Mutations in a minibinder directed at a Legionellaceae response regulatory domain-containing protein

The target is a response regulatory domain-containing protein from Legionellaceae.

Target sequence: MRVLIIEDNAFNAFCLSRQLESVIAAVAIDVVSNSQDALSFIGTHVPDLVIIDGELNLIDEFSTHGPQLAAVILQKYPHLPLITWSDSEFMRGAFAKVLIQYNRLVNEYNTWTKTVSPECIQKTCAYYFDESVDEKQAFSHITRSKRQASYHL

Starting binder sequence: QVFTPAQAEKLARDFRRNTGSIEQALEVMDELANDPRLRRKFRRDAGMTAEQFGAYMRARRRVLRAAQ

Predicted structure:
Amino acid sequence: MRVLIIEDNAFNAFCLSRQLESVIAAVAIDVVSNSQDALSFIGTHVPDLVIIDGELNLIDEFSTHGPQLAAVILQKYPHLPLITWSDSEFMRGAFAKVLIQYNRLVNEYNTWTKTVSPECIQKTCAYYFDESVDEKQAFSHITRSKRQASYHL
Amino acid sequence: QVFTPAQAEKLARDFRRNTGSIEQALEVMDELANDPRLRRKFRRDAGMTAEQFGAYMRARRRVLRAAQ
């Protein structure tokens, strides 16, 4: 699985990378620090998942381009899983409006705080990438109960 | 001067934007101090020279300890 982190705070990007590596087996992580490098990277190699710091290039809170970059990405890659990563309620709200504009659900799996738990990371990966998205499995409530006991979350 | 004024200003803003707990941040600083592979990865991702990394580590530790 390939993850792109878009974050201009090098320490925060490193911390998130370490968290992802502790939770996701065989993850490949790339870090870019601005919108142009992000779009160039995605155009060269489409990642499986994109994580955007909501406060990207925070020189002016109203000129911060995290939500704007998310809109550009979703327009070009409408099926690419995209997560905001922000402790700002204002920025998470701005990002949520972008998700709604592009017909995406807004939930705990794609609006992370910077204190995101290992459990939330695992659930996000299951939500986007695991075998549980089988149409037959999605309609089987008995199978869900048995699967929950077997998986031991 | 190790950092340009623009770089120093950005780092000062970054230090005010903590991620996770202070304890978690100090643990990561210890890992960076003790693991050459992690230092090389961090420096590559951040675009830092060895001299810049040393100055960054000293400044970041100072800020984290003051916030404890």

All structures and changes in binding described here are predictions, not measurements.

The first variant combines Glu31→Tyr and Lys41→His. Binder Glu31 forms a salt bridge with target Arg18, while Lys41 grazes target Glu21. Predicted engagement of the target wanes sharply relative to the starting design, which remains the incumbent. No reliable pose emerges. Losing charges complementary to the target may be responsible, but the two mutations cannot be separated.

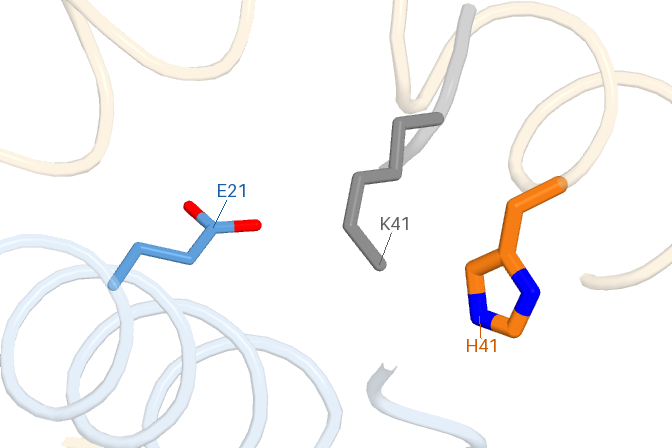
Lys41→His overlaid on the incumbent's pose near target Glu21, with the old side chain gray, the new one orange and target residues blue. Only one of the repeated predictions is pictured each time, with dashes for its possible hydrogen bonds; a bond that most other predictions lack is treated as absent in the text.

Leu32→Arg is paired with Tyr56→Ala. Binder Leu32 rests against target Phe14, and Tyr56 brushes target Phe11. The pair is expected to lower affinity greatly and is discarded. The model finds no convincing placement, perhaps because a charge enters a nonpolar patch while a large ring is removed.

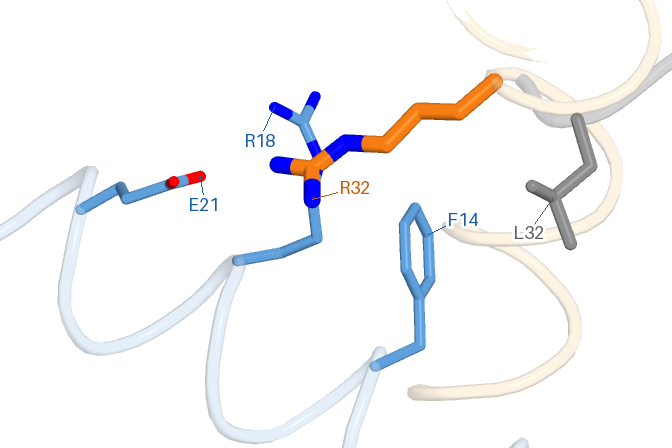
Leu32→Arg overlaid on the incumbent's pose, with target Phe14, Arg18 and Glu21.

Asp14→Leu replaces a helix 1 residue that contacts target Asn9, shares a backbone hydrogen bond with it and lies near the like-charged target Asp8. According to the prediction, this variant binds far worse than the incumbent. Its pose is uncertain. Relief of any charge repulsion appears to be outweighed by the loss of a small polar side chain at this site.

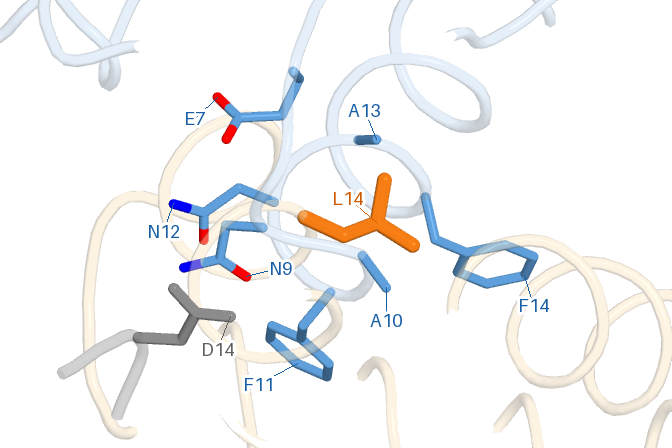
Asp14→Leu overlaid on the incumbent's pose, with target Glu7 and Asn9 through Phe14.

Gly20→Ala accompanies Leu38→Tyr. In the binder's loop, Gly20 lightly contacts target Lys114 and Thr115; in helix 3, Leu38 lies against target Phe14 and Arg18. Introducing both greatly lowers predicted affinity, and neither is kept. No dependable complex is obtained. Tyrosine may crowd the leucine's site, although its effect is not isolated.

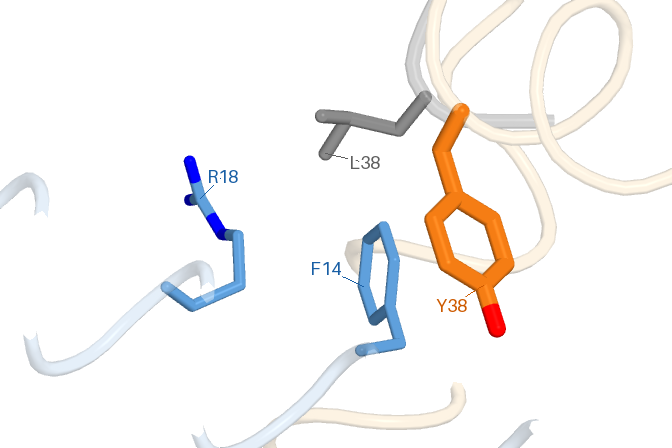
Leu38→Tyr overlaid on the incumbent's pose, with target Phe14 and Arg18.

Thr19→Asp alters a loop residue that touches target Asn12, Cys15 and Lys114 and hydrogen-bonds to the Lys114 backbone. Modelled engagement wanes, so threonine stays. The aspartate sits against target Asp87, where like charges probably repel. Binder Lys10 also loses its salt bridge to target Asp8, and binder Asp14 its backbone hydrogen bond to target Asn9.

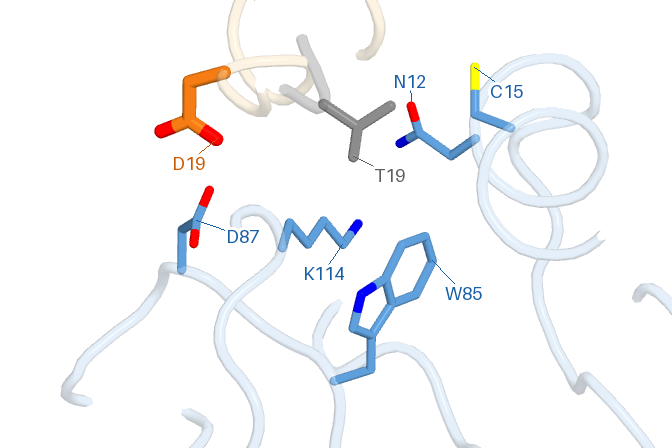
Thr19→Asp with target Asn12, Cys15, Trp85, Asp87 and Lys114.

Asp14→Asn and Leu38→Phe revisit the contacts with target Asn9 and with target Phe14 and Arg18, respectively. Together they are expected to reduce affinity severely, and the incumbent stands. The binder cannot be placed with confidence. The result fits either a need for aspartate at position 14 or a lack of room for a ring at 38.

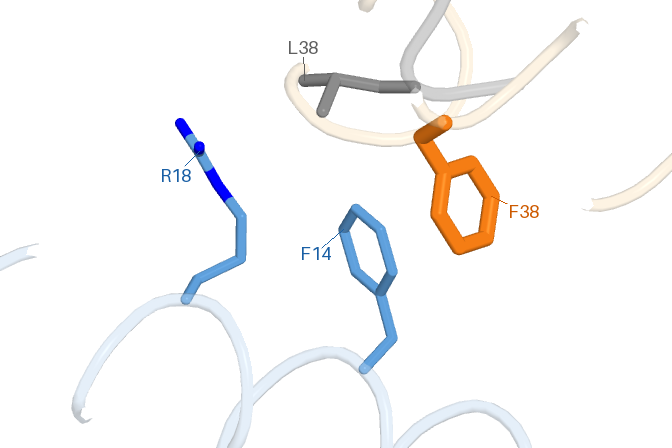
Leu38→Phe overlaid on the incumbent's pose, with target Phe14 and Arg18.

Gly20→Leu is combined with Arg60→Glu. The glycine skims target Lys114 and Thr115, and the arginine, in helix 4, leans on target Phe11. The variant is predicted to bind much worse than the incumbent and is dropped. No reliable pose is available. Glutamate may cover the aromatic ring poorly, but the leucine could also contribute.

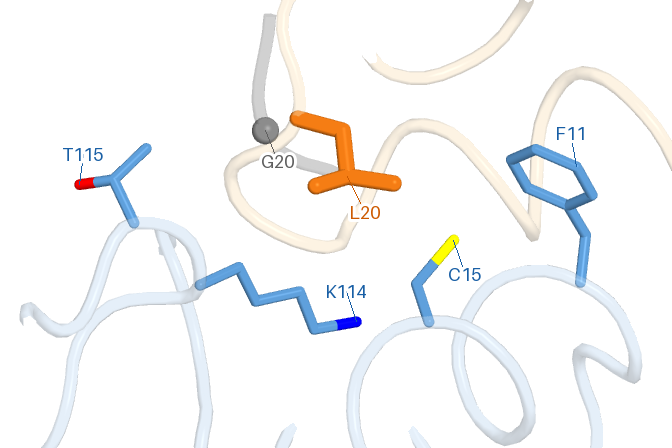
Gly20→Leu overlaid on the incumbent's pose, with target Phe11, Cys15, Lys114 and Thr115.

Met29→Ser and Leu32→Phe change helix 2 residues that contact target Phe11 and Phe14, respectively. Introducing them sharply lowers computed affinity, and both are rejected. The binding arrangement is unresolved. Shrinking one nonpolar side chain while enlarging its neighbor plausibly spoils the fit around the two rings.

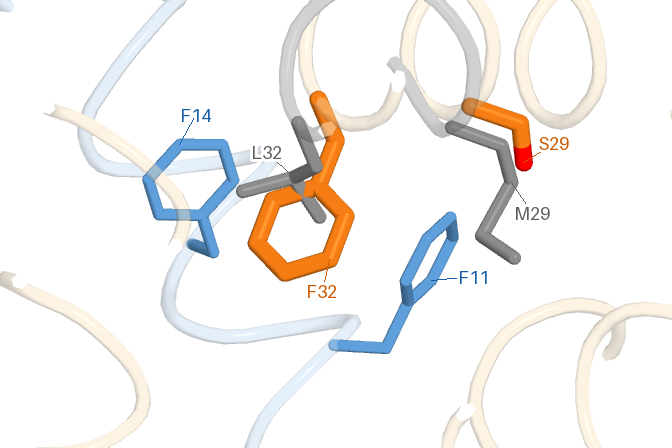
Leu32→Phe and Met29→Ser overlaid on the incumbent's pose, with target Phe11 and Phe14.

Arg60→Gly removes a side chain that rests on target Phe11. Predicted engagement weakens, and the arginine is retained. Glycine makes no lasting target contact. Binder Phe15 and Tyr56 gain interactions with target Phe11, but the Lys10 salt bridge and the packing of Thr19 against target Asn12 disappear. Position 60 seems to need bulk, and glycine may also loosen the helix.

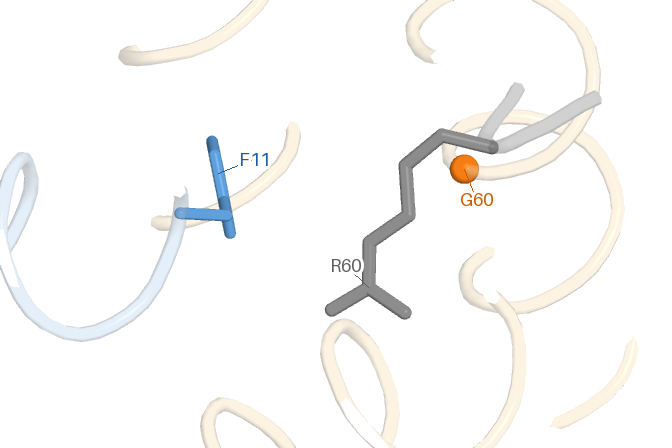
Arg60→Gly with target Phe11.

Tyr56→Leu changes a helix 4 residue with only a glancing contact to target Phe11. The mutation is expected to lower affinity greatly and is not adopted. No credible pose results. So marginal a contact does not explain the loss; the tyrosine may instead support the binder's own fold.

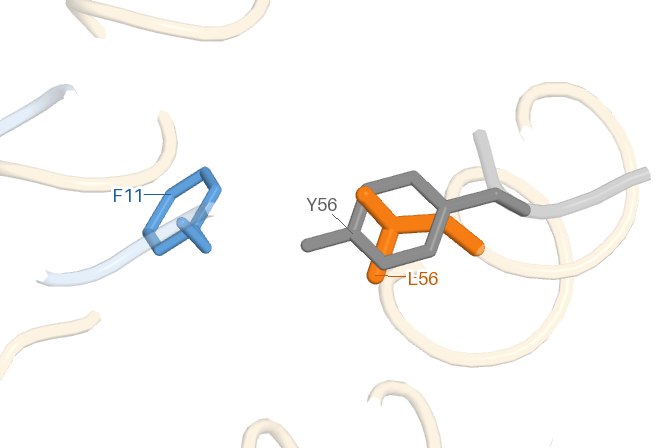
Tyr56→Leu overlaid on the incumbent's pose, with target Phe11.

Phe42→Tyr adds a hydroxyl to a helix 3 ring nestled against target Ala10, Phe11 and Phe14. According to the prediction, the variant binds far worse than the incumbent. Its placement is unreliable. This nonpolar site probably offers the hydroxyl neither room nor a hydrogen-bonding partner.

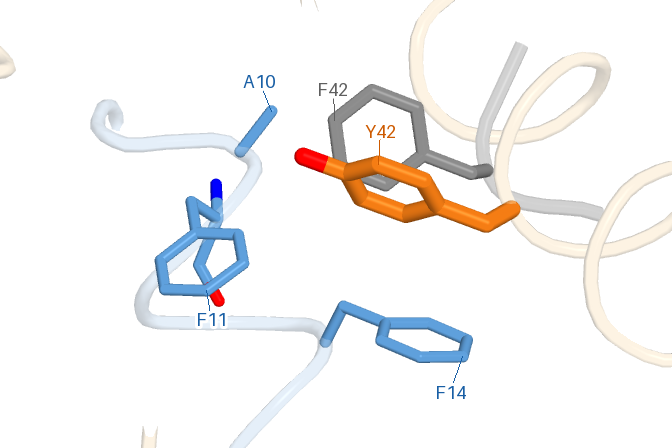
Phe42→Tyr with target Ala10, Phe11 and Phe14.

Arg17→Tyr is tested with Ala25→Asn. Binder Arg17 forms a salt bridge with target Asp8 and backbone-mediated hydrogen bonds with target Asn12 and Glu55, while Ala25 touches target Phe11. Introducing the pair roughly preserves predicted affinity, and the incumbent is kept. Tyr17 hydrogen-bonds to target Asp87 and lies against target Lys114, which binder Thr19 no longer packs against. Asn25 still meets target Phe11. The new contacts may offset those lost.

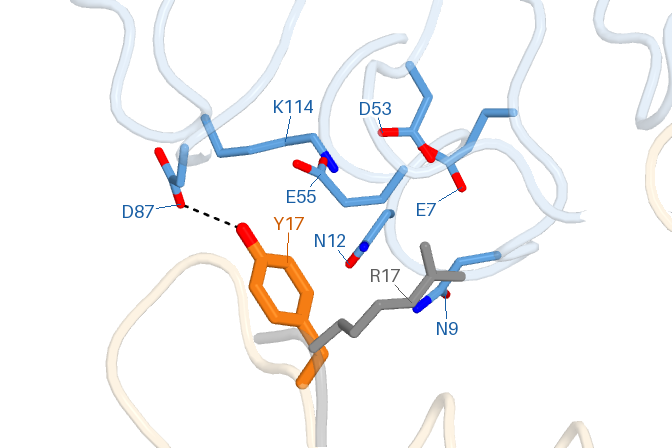
Arg17→Tyr with target Glu7, Asn9, Asn12, Asp53, Glu55, Asp87 and Lys114.

Gly20→Glu places a side chain at the loop position bordering target Lys114 and Thr115. Modelled engagement persists essentially unchanged, and the mutation is not carried forward. The glutamate lies against target Phe11 and Cys15. Binder Arg17 gains a hydrogen bond to the backbone of target Leu58, while Thr19 loses its packing on target Asn12. Glycine thus appears dispensable, which points toward the accompanying mutations in the earlier position 20 variants without proving their role.

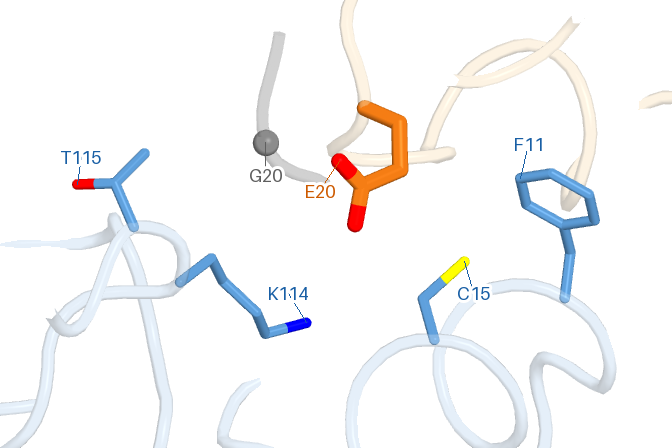
Gly20→Glu with target Phe11, Cys15, Lys114 and Thr115.

Ala8→Arg is combined with Arg60→Phe. Binder Ala8, in helix 1, has no persistent target contact, whereas Arg60 meets target Phe11. The pair is expected to raise affinity, and this variant becomes the incumbent. Arg8 makes no stable contact either, Phe60 packs against target Phe11, and the Lys10 salt bridge is lost. Ring-to-ring packing is a plausible explanation, consistent with the glycine and glutamate results at position 60, but a contribution from Arg8 cannot be excluded.

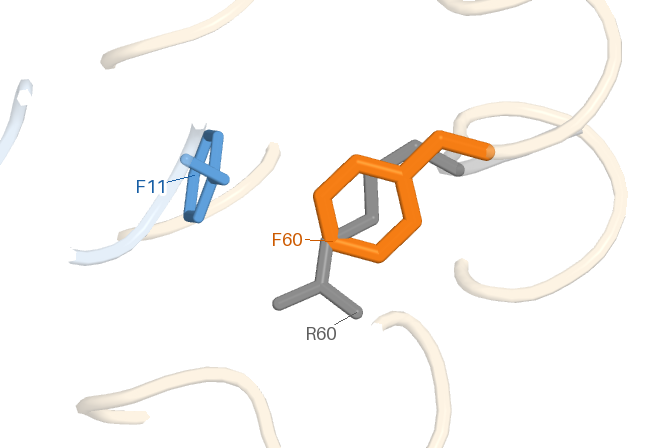
Arg60→Phe with target Phe11.

Gly20→Pro is made in this new incumbent, where the glycine has no consistent target contact. The variant is predicted to bind about as well as the incumbent and is set aside. Proline reaches target Phe11 without evident benefit, again suggesting a tolerant position.

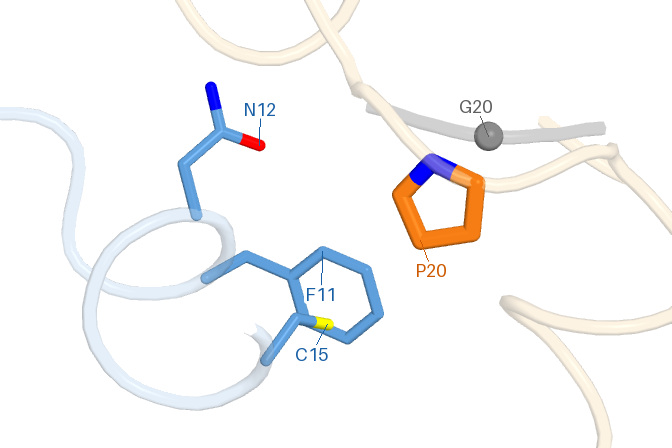
Gly20→Pro with target Phe11, Asn12 and Cys15.

Asn18→Phe replaces a loop residue that only grazes target Phe11 and Asn12. Introducing it raises predicted affinity, and the variant becomes the incumbent. Phe18 packs against target Phe11, and binder Lys10 regains its salt bridge with target Asp8. The aromatic side chain probably buries the target's ring more effectively than the small amide does.

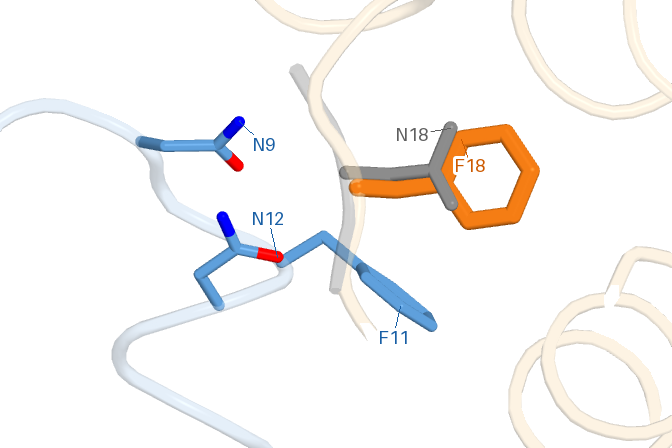
Asn18→Phe with target Asn9, Phe11 and Asn12.

The best design overall carries Ala8→Arg, Asn18→Phe and Arg60→Phe. It is predicted to bind far better than the starting design, with a confidently modelled interface.

Final binder sequence: QVFTPAQREKLARDFRRFTGSIEQALEVMDELANDPRLRRKFRRDAGMTAEQFGAYMRAFRRVLRAAQ

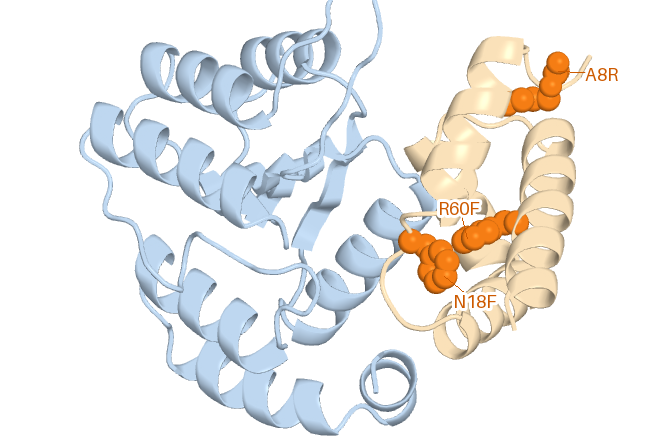
The final complex, with the target pale blue, the binder pale orange and side chains that differ from the start shown as orange spheres.

The predictions favor a close-fitting nonpolar surface around the target's helical Phe11 and Phe14. Binder Phe18, Ala25, Val28, Met29 and Phe60 surround Phe11, while binder Val28, Leu32, Leu38 and Phe42 cover Phe14. Added aromatic bulk is favored beside target Phe11, most clearly at binder position 18 and probably at 60. Near target Phe14, the original leucines and a hydroxyl-free Phe42 are the safer choices, although the leucines are tested only in double mutants.

At the polar margins, the models favor keeping binder Asp14 beside target Asn9 and a neutral Thr19 against target Asn12, Trp85 and Lys114. Binder Lys10 and Glu31 supply complementary charges to target Asp8 and Arg18, though neither is tested alone. Position 20 tolerates glutamate or proline, and positions 17 and 25 accept a joint change. The predictions argue against leucine at 14, a negative charge at 19, glycine at 60 and replacing Tyr56 with a smaller aliphatic residue, despite its slight contact with the target.